The chemical problem at this site on the Clostridium phage head closure protein was a surface that mixes arginines, glutamates, aliphatic side chains and exposed backbone. A binder had to accommodate both signs of charge while covering the greasy patches between them.

Target sequence: MTNRFKIKSSDLKQIISIERLSSNRNDDGILVERYNEILNVRARVVNIDGNESNNNQVIQNKVKIEFYIRFNPLVEIKDSDRINFKNNYFNITYIDNLDNRNRWLKIKGVKIE

Starting antibody Fv: VH: EVKLVESEGGLVQPGSSMKFSCTASGFDFDEYWMAWVRQVPGKGLEWVANINEDGSITDYLDSLKSRFIISRDNAKNILYLQMSSLKSEDTATYYCARETDLFLFDYWGQGTTLTVSS VL: DIVMTQSQKFMSTSVGDRVSVTCKASQNIRGSLAWYQQKPGQSPKALIYSASYRFSGVPDRFTGSGSGTDFTLTINNVQSEDLAYFCQQGREDTFTFGGGTKLEIK

This is the structural model for those sequences.
């Protein structure tokens, strides 16, 4: 994949949080799981419009968003993490290190109802 | 090696203008947000302004935005801070800093001192 | 603006001690907190990002903890070069710093 899709820093106008599930035992020894913020970063946020159907029927109500952030060599983002954008939560479905250049990450998210 | 070197400071009178420059080396300057942070004697650190990679986005501490202008020259690897209508409370050591996507500053210059007094 | 408060400006300690530097945010910043070290005559150096993650090359004697509004930097085995510590938030595309905590080493 070449540089056909060009990301500019001026496109990173939104702020998102990446959250990771962690487990702690409470005072009763019960395992309690909680998402904790691991990153708070600038992002480009692109709605993915238009659900195409090869069978002429589209039944898609889920919000799909592409998030573009700068690659961070200090923190590896995982598929099991989630994104918080304007108090809406998104499951990560795909993470792409564009052209494997360690410059930009594209993260596809689906809104959690 | 990342280096940030601020221009020489000075002593000026209230109402004066002054411009600091910061020469960057050892990294791809045009790939980073840059910032100015100042340290008032006896007080903590105060963020002044930042600027994105190509200069299209700038932000300022609200109290300073009418008097301070941040800019950059990516051909020369220089960050600037233009300061006007200077007041005694602008007396501080000013640091050039490189901003990360984690909203923090990973490299700082040695600092340059501005003194504003009558 | 989010105000960052470091209630102790000075702490007396000795080489080899364990000390805890505290920082309180005026509103919930979740984990968006950095810690800096500043030696006399030098600029700040970044130690901790996202409340608890050390920058590469930072010794493991520095440990960050906390979330929300209450944060702590724990310094084990204090050394003669450990002088001043500042917290900083950057959650809402603005940056505010604590007033700093200076260690007075005996």
């Amino acid at each position: 994949m070449t540089n056909r899709f060009k990301i500019k820093s001026s496109d990173l106008k939104q702020i998102i949080s990446i959250e990771r599930l962690s487990s702690n035992r409470n005072d009763d020894g019960i395992l309690v799981e909680r998402y904790n913020e691991i990153l708070n970063v600038r992002a480009r946020v692109v709605n993915i419009d238009g659900n195409e159907s090869n069978n002429n029927q589209v039944i898609q109500n889920k919000v799909k968003i592409e998030f573009y952030i700068r690659f961070n060599p200090l923190v590896e983002i995982k598929d099991s993490d989630r994104i918080n954008f304007k108090n809406n939560y998104f499951n990560i479905t795909y993470i792409d290190n564009l052209d494997n250049r360690n410059r930009w990450l594209k993260i596809k998210g689906v809104k959690i109802e | 090696e990342v280096k940030l070197v601020e221009s020489e400071g000075g002593l000026v009178q209230p109402g004066s203008s002054m411009k600091f420059s910061c020469t960057a080396s050892g990294f791809d300057f045009d790939e980073y947000w840059m910032a100015w942070v100042r340290q008032v004697p006896g007080k903590g650190l105060e963020w002044v302004a930042n600027i994105n990679e190509d200069g299209s986005i700038t932000d300022y501490l609200d109290s300073l935005k009418s008097r301070f202008i941040i800019s950059r020259d990516n051909a020369k690897n220089i960050l600037y801070l233009q300061m006007s209508s200077l007041k005694s409370e602008d007396t501080a050591t000013y640091y050039c800093a490189r901003e990360t996507d984690l909203f923090l500053f990973d490299y700082w210059g040695q600092g340059t001192t501005l003194t504003v007094s009558s | 603006d989010i105000v960052m408060t470091q209630s102790q400006k000075f702490m007396s300690t000795s080489v080899g001690d364990r000390v805890s530097v505290t920082c309180k945010a005026s509103q919930n910043i979740r984990g968006s907190l950095a810690w800096y070290q500043q030696k006399p005559g030098q600029s700040p150096k970044a130690l901790i990002y996202s409340a608890s993650y050390r920058f590469s090359g930072v010794p493991d004697r520095f440990t960050g903890s906390g979330s929300g509004t209450d944060f702590t930097l724990t310094i084990n085995n204090v050394q003669s070069e450990d002088l001043a510590y500042f917290c900083q938030q950057g959650r809402e595309d603005t940056f505010t710093f604590g007033g700093g905590t200076k260690l007075e080493i005996k």

Numbering runs sequentially along each chain, rather than following an antibody scheme. All structures and binding outcomes here were computed, and none was measured. Each step mutated the best design so far, called the reference, and was compared with it.

## Step 1: Two charged side chains

The first mutations were heavy-chain E31→Q + light-chain R91→Y. E31 had a backbone hydrogen bond to target R70 and a salt bridge to target R103, while R91 paired with target E37. This combination tended to worsen predicted binding and was dropped. No reliable pose emerged. Losing the salt bridges was a plausible cause, but neither mutation was tested alone.

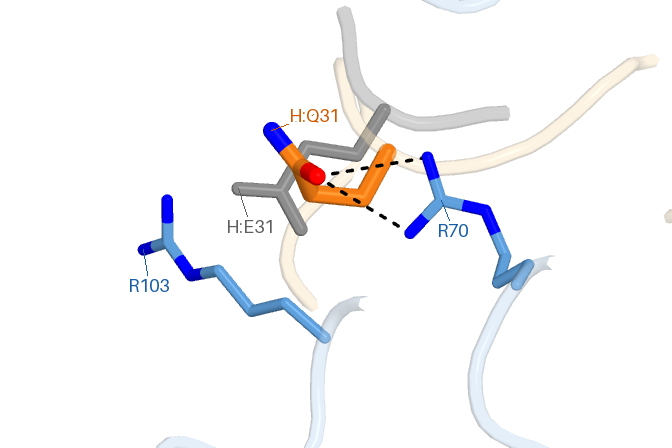
Heavy-chain E31→Q near target R70 and R103, with the old side chain gray, the new one orange and target residues blue. Each close-up shows one of several predicted models, with close polar atoms joined by dashes; only those that persist from model to model count as bonds in the text.

## Step 2: Acid to amide

Heavy-chain E53→Q neutralized a CDR-H2 glutamate that hydrogen-bonded to and rested against target S9, and formed a salt bridge with target R70. Predicted affinity showed a large improvement, making this the reference.

Q53 bonded to the backbone of target S9 and packed against S10. Elsewhere, heavy-chain E31 and T100 gained backbone hydrogen bonds to target S9 and R42, respectively, and heavy-chain Y32 met target R70. An amide can donate a hydrogen bond where a carboxylate cannot, which may have helped the loops settle.

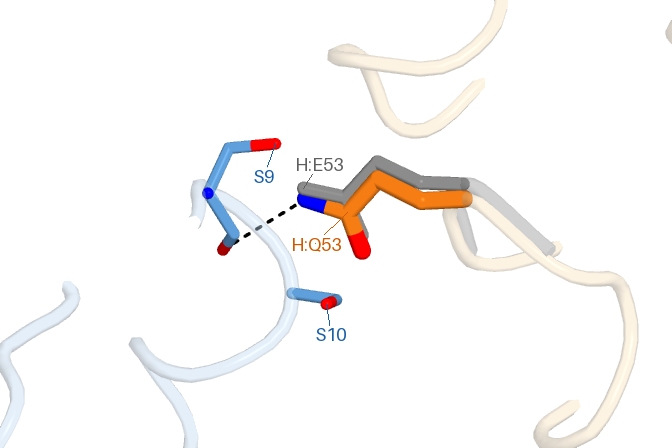
Heavy-chain E53→Q beside target S9 and S10, with the old binder laid onto the new pose.

## Step 3: Moving an arginine

Light-chain R30→N + G31→R changed two CDR-L1 residues touching target E37, the first through packing and the second through a backbone hydrogen bond. For this variant, computed affinity held steady, and the reference stayed. N30 hydrogen-bonded to E37, but R31 only grazed the target and light-chain S32 lost its bonds to E37. The gains and losses probably cancelled.

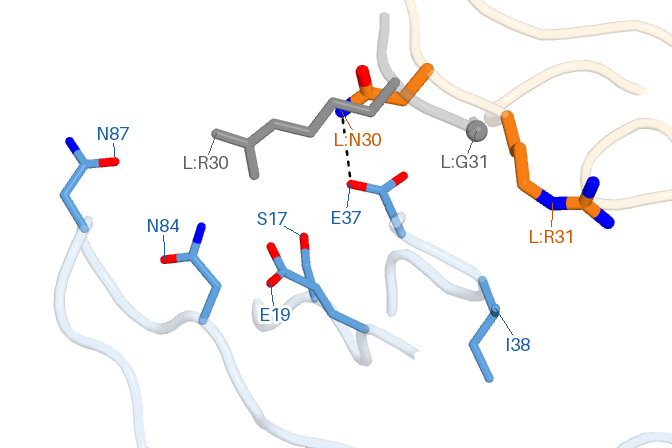
Light-chain R30→N + G31→R, with target residues including E19, E37 and I38.

## Step 4: Arginine in CDR-H3

Heavy-chain F103→R replaced a ring lying against target I15, N40, V41 and R42. The variant was dropped, as it was predicted to bind far worse. The arginine still reached I15 and R42, but brought positive charge close to the latter, and the neighboring contacts gained in step 2 disappeared. Repulsion and poorer packing likely both contributed.

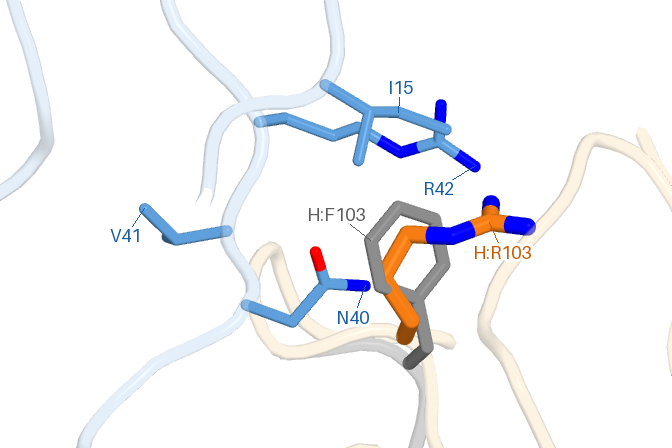
Heavy-chain F103→R among target I15, N40, V41 and R42.

## Step 5: Two less polar residues

In heavy-chain Y32→F + light-chain R91→L, the CDR-H1 tyrosine had leaned on target R70 and the CDR-L3 arginine had paired with target E37. Here the mutations sharply lowered modelled binding and were discarded.

F32 had no lasting contact, and L91 only brushed target N40. New contacts appeared elsewhere, but heavy-chain backbone bonds to target S9 and R42 were lost. The missing salt bridge was one suspect, though the tyrosine hydroxyl could also have mattered.

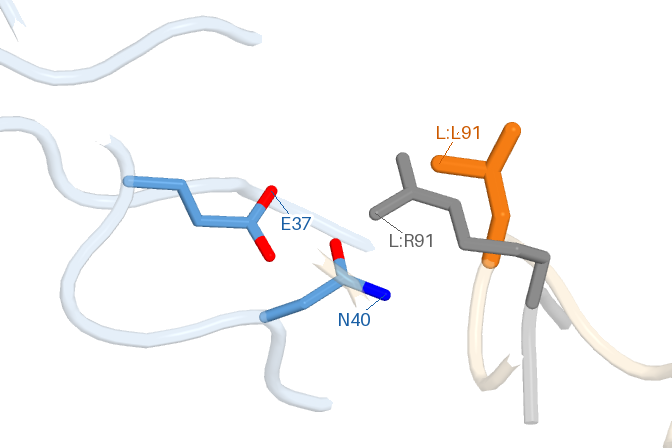
Light-chain R91→L beside target E37 and N40.

## Step 6: Trimming an aspartate

Heavy-chain D101→A shortened a CDR-H3 residue that formed a salt bridge with target R70 and held target R42 through packing and a backbone-to-backbone hydrogen bond. This single mutation greatly worsened predicted binding and was left behind. The complex could not be placed with confidence, but the result suggested that the carboxylate helped anchor the loop by these arginines.

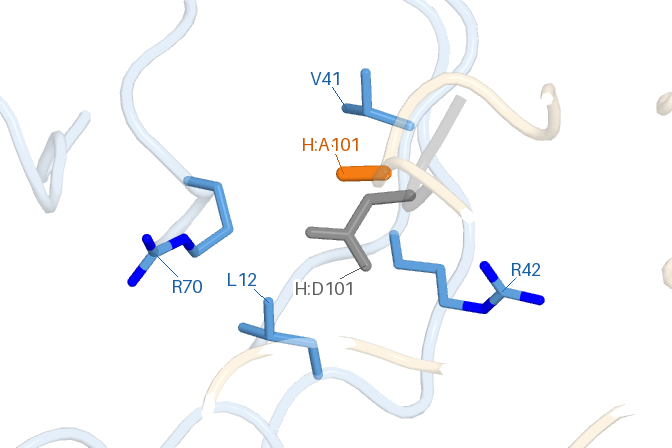
Heavy-chain D101→A with target L12, V41, R42 and R70.

## Step 7: A ring in CDR-L1

Light-chain S32→Y enlarged a serine that bonded to target E37 through both backbone and side chain. Expected affinity declined steeply from the reference, which was retained. No dependable pose was found. Tyrosine carries its hydroxyl much farther out, so it may have been too large to reproduce that close approach.

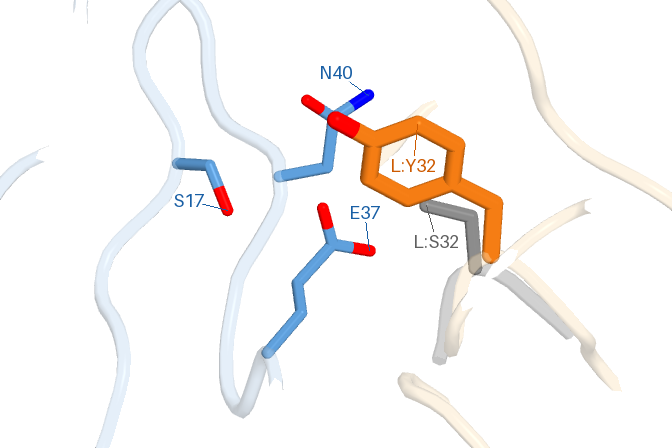
Light-chain S32→Y laid onto the earlier design's pose, near target S17, E37 and N40.

## Step 8: Framework and CDR-L3

Light-chain Y49→R + R91→I replaced a framework ring resting on target L74 and V75, along with the salt-bridge partner of target E37. For this variant, predicted affinity fell greatly, and neither mutation was kept. Without a trustworthy pose, the cause stayed uncertain. Charge beside an aliphatic patch and loss of the ion pair could each have hurt.

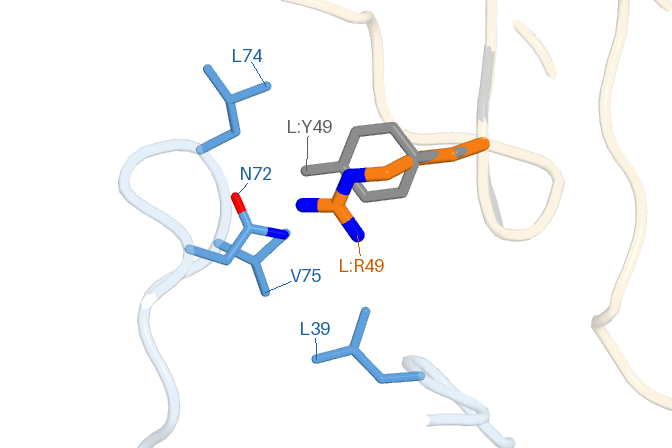
Light-chain Y49→R laid onto the earlier design's pose, near target L39, N72, L74 and V75.

## Step 9: Lysine in CDR-H3

Next came heavy-chain F103→K + light-chain I29→V. F103 covered target I15 and N40 through R42, whereas I29 scarcely reached target E37. The variant was set aside, with far weaker modelled binding.

V29 remained marginal. K103 packed only against the like-charged target R42, and heavy-chain Y32 lost target R70. The resemblance to step 4 pointed toward the lysine, although this pair did not isolate it.

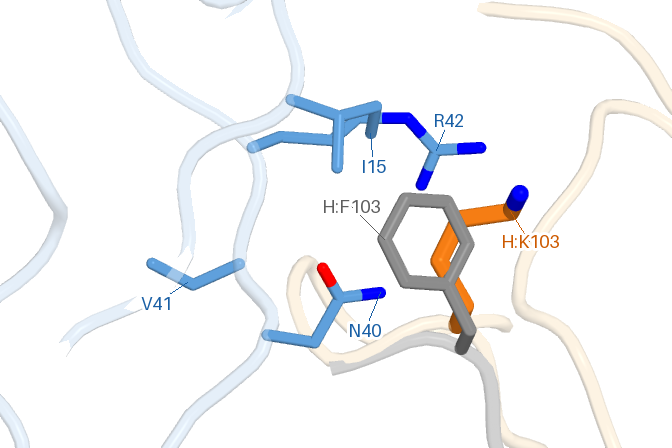
Heavy-chain F103→K among target I15, N40, V41 and R42.

## Step 10: Two light-chain rings

Light-chain S50→W + R91→H altered a CDR-L2 serine bonded to the backbone of target I38 and the arginine paired with target E37. Here computed binding dropped steeply, so the reference stood.

W50 kept the backbone bond and spread over target E37 through N40. However, H91 made no stable contact, and light-chain G31 and S32 lost their bonds to E37. The added packing apparently could not repay the loss of that polar network.

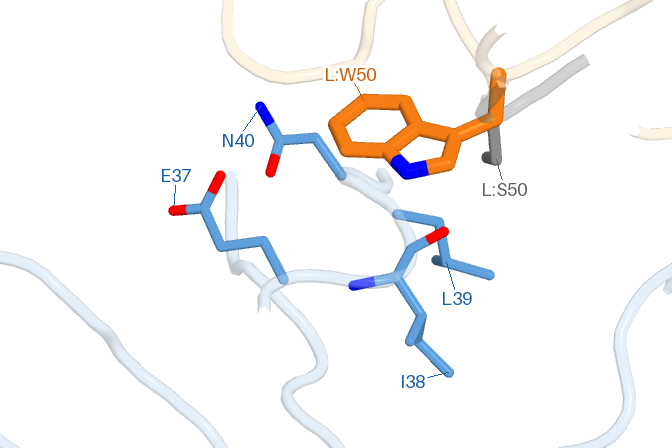
Light-chain S50→W alongside target E37, I38, L39 and N40.

## Step 11: CDR-L2 and CDR-L3

In light-chain Y53→W + E92→L, the tyrosine had touched target I38 and V75, while the glutamate had no regular partner. The pair tended to leave predicted binding alone and was not adopted. W53 kept V75 and hydrogen-bonded to the I38 backbone, light-chain S56 reached target L74, and L92 stayed unengaged. One aromatic seemed to serve about as well as the other.

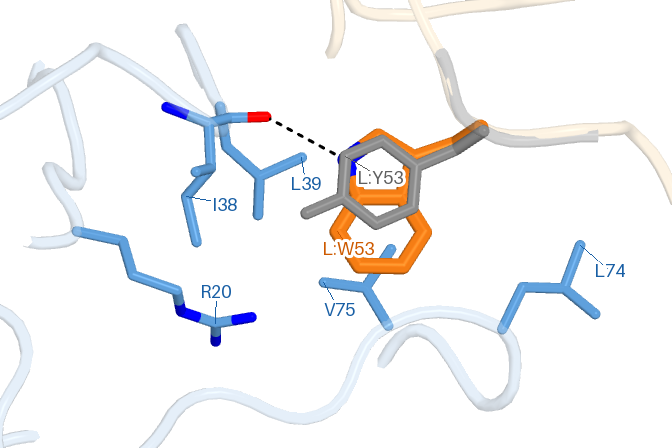
Light-chain Y53→W with target residues including I38, L74 and V75.

## Step 12: Leucine in CDR-H1

Heavy-chain E31→L removed an acid that now formed salt bridges with target R70 and R103, plus backbone bonds to target S9 and R70. Predicted affinity showed a large decline, and E31 stayed. No convincing pose was available, but a nonpolar side chain presumably suited those arginines poorly, consistent with the loss of charge in step 1.

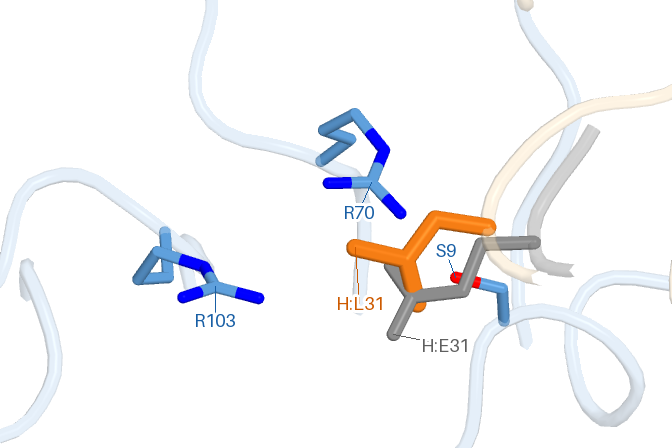
Heavy-chain E31→L near target S9, R70 and R103.

## Step 13: Both CDR3 loops

Heavy-chain L102→Y + light-chain D93→L changed a leucine packed against target L39 and V41, and an aspartate with no persistent contact in the reference. For this variant, modelled affinity improved, and both mutations were carried forward.

Y102 only skimmed target L39, N40, V41 and N72, and L93 found no partner. Light-chain R30 gained a salt bridge to target E19, while heavy-chain Y32 lost target R70 and light-chain Y49 lost target L74. These contacts did not clearly explain the gain.

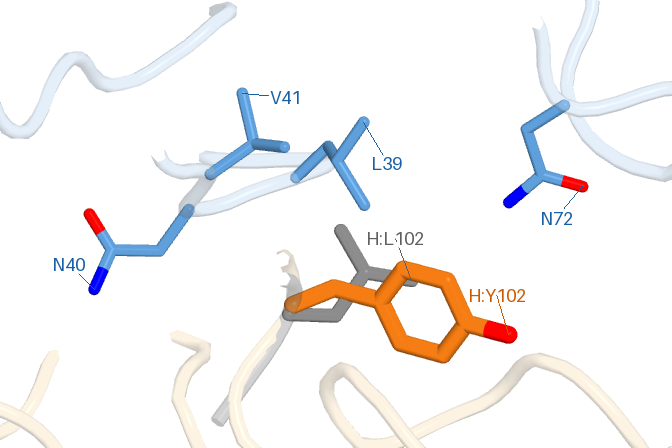
Heavy-chain L102→Y beside target L39, N40, V41 and N72.

## Step 14: Two tyrosines

Heavy-chain Y32→W + light-chain Y49→A enlarged one ring and removed another. Y32 by now lacked a steady contact, while Y49 hydrogen-bonded to target N72 and rested on V75. The variant was a keeper, predicted to bind better, and became the reference.

W32 packed against target R70, heavy-chain E31 and Q53 added hydrogen bonds to target S9, and A49 just brushed target L74. Light-chain S32 lost a bond to target N40. An indole offers arginine a broad face, which may have helped, but the credit belonged to the pair.

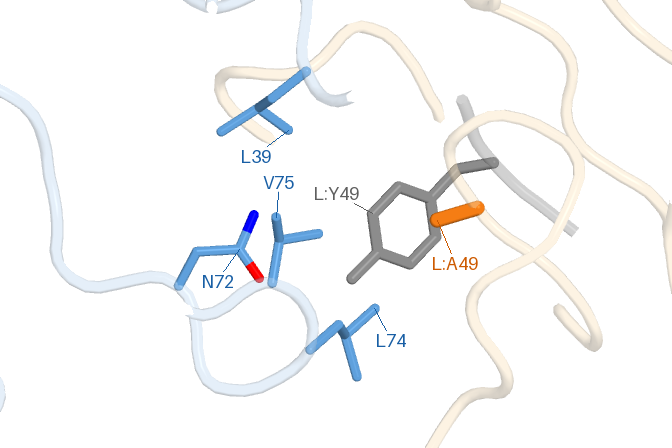
Light-chain Y49→A near target L39, N72, L74 and V75.

## Step 15: Glycine in CDR-L3

Light-chain L93→G removed a side chain with no consistent target contact. Here the mutation kept expected binding steady, and L93 was retained. Glycine made no lasting contact either, suggesting that the leucine side chain itself contributed little.

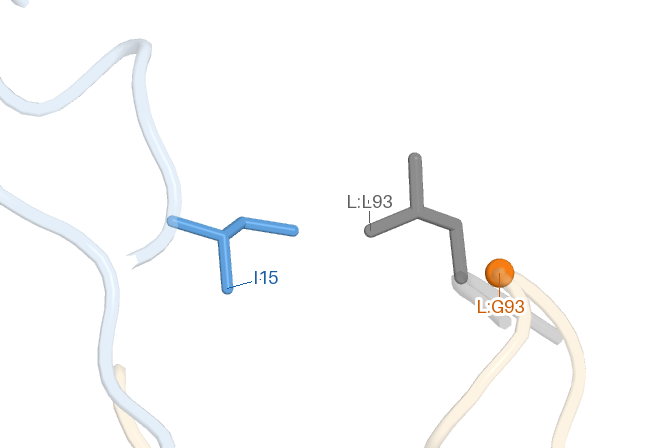
Light-chain L93→G with target I15.

## Step 16: Adding a hydroxyl

Heavy-chain F103→Y modified the ring seated against target I15, N40, V41 and R42. This mutation tended to worsen computed binding and was dropped. Y103 kept the other contacts but lost V41. The hydroxyl may have shifted the ring or been costly to bury.

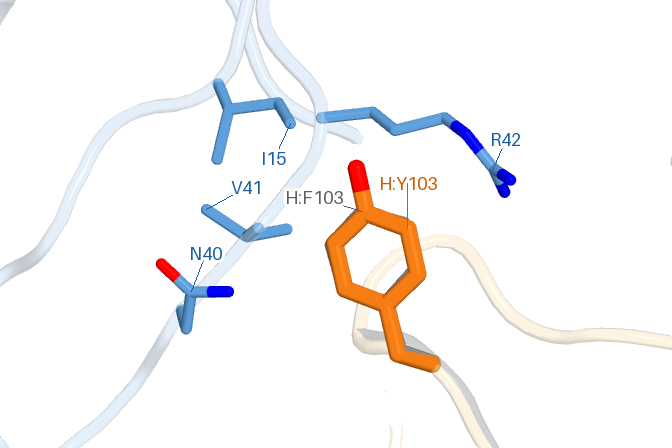
Heavy-chain F103→Y among target I15, N40, V41 and R42.

## What this target wanted

The best design came from step 14 and carried heavy-chain Y32→W + E53→Q + L102→Y with light-chain Y49→A + D93→L. It was predicted to bind far better than the start, with a confidently modelled interface.

Final sequence: VH: EVKLVESEGGLVQPGSSMKFSCTASGFDFDEWWMAWVRQVPGKGLEWVANINQDGSITDYLDSLKSRFIISRDNAKNILYLQMSSLKSEDTATYYCARETDYFLFDYWGQGTTLTVSS VL: DIVMTQSQKFMSTSVGDRVSVTCKASQNIRGSLAWYQQKPGQSPKALIASASYRFSGVPDRFTGSGSGTDFTLTINNVQSEDLAYFCQQGRELTFTFGGGTKLEIK

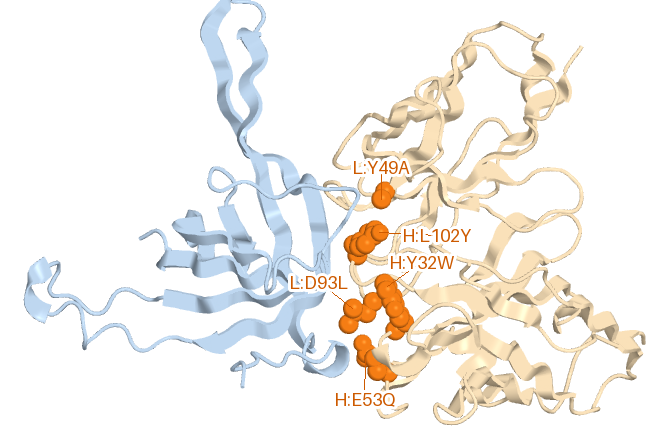
The final complex, with the target pale blue, the binder pale orange and side chains that differ from the start as orange spheres.

The predictions favored acids and aromatics around the target's arginines. Heavy-chain E99 and W33 met target R42, heavy-chain D101 and W32 met target R70, and glutamate was preferred at heavy-chain 31. Heavy-chain 53 did better with an amide facing target S9. Phenylalanine was the best residue tried at heavy-chain 103, while heavy-chain Y102 and light-chain Y53 and F55 covered the patch around target L74.

At target E37, the models favored a small hydrogen-bonding serine at light-chain 32 and probably arginine at light-chain 91. Every replacement of that arginine fared worse, though always alongside another mutation. The things to avoid were positive charge beside target R42, nonpolar replacements for heavy-chain E31 or D101, and bulk that disturbed the hydrogen bonds to target E37.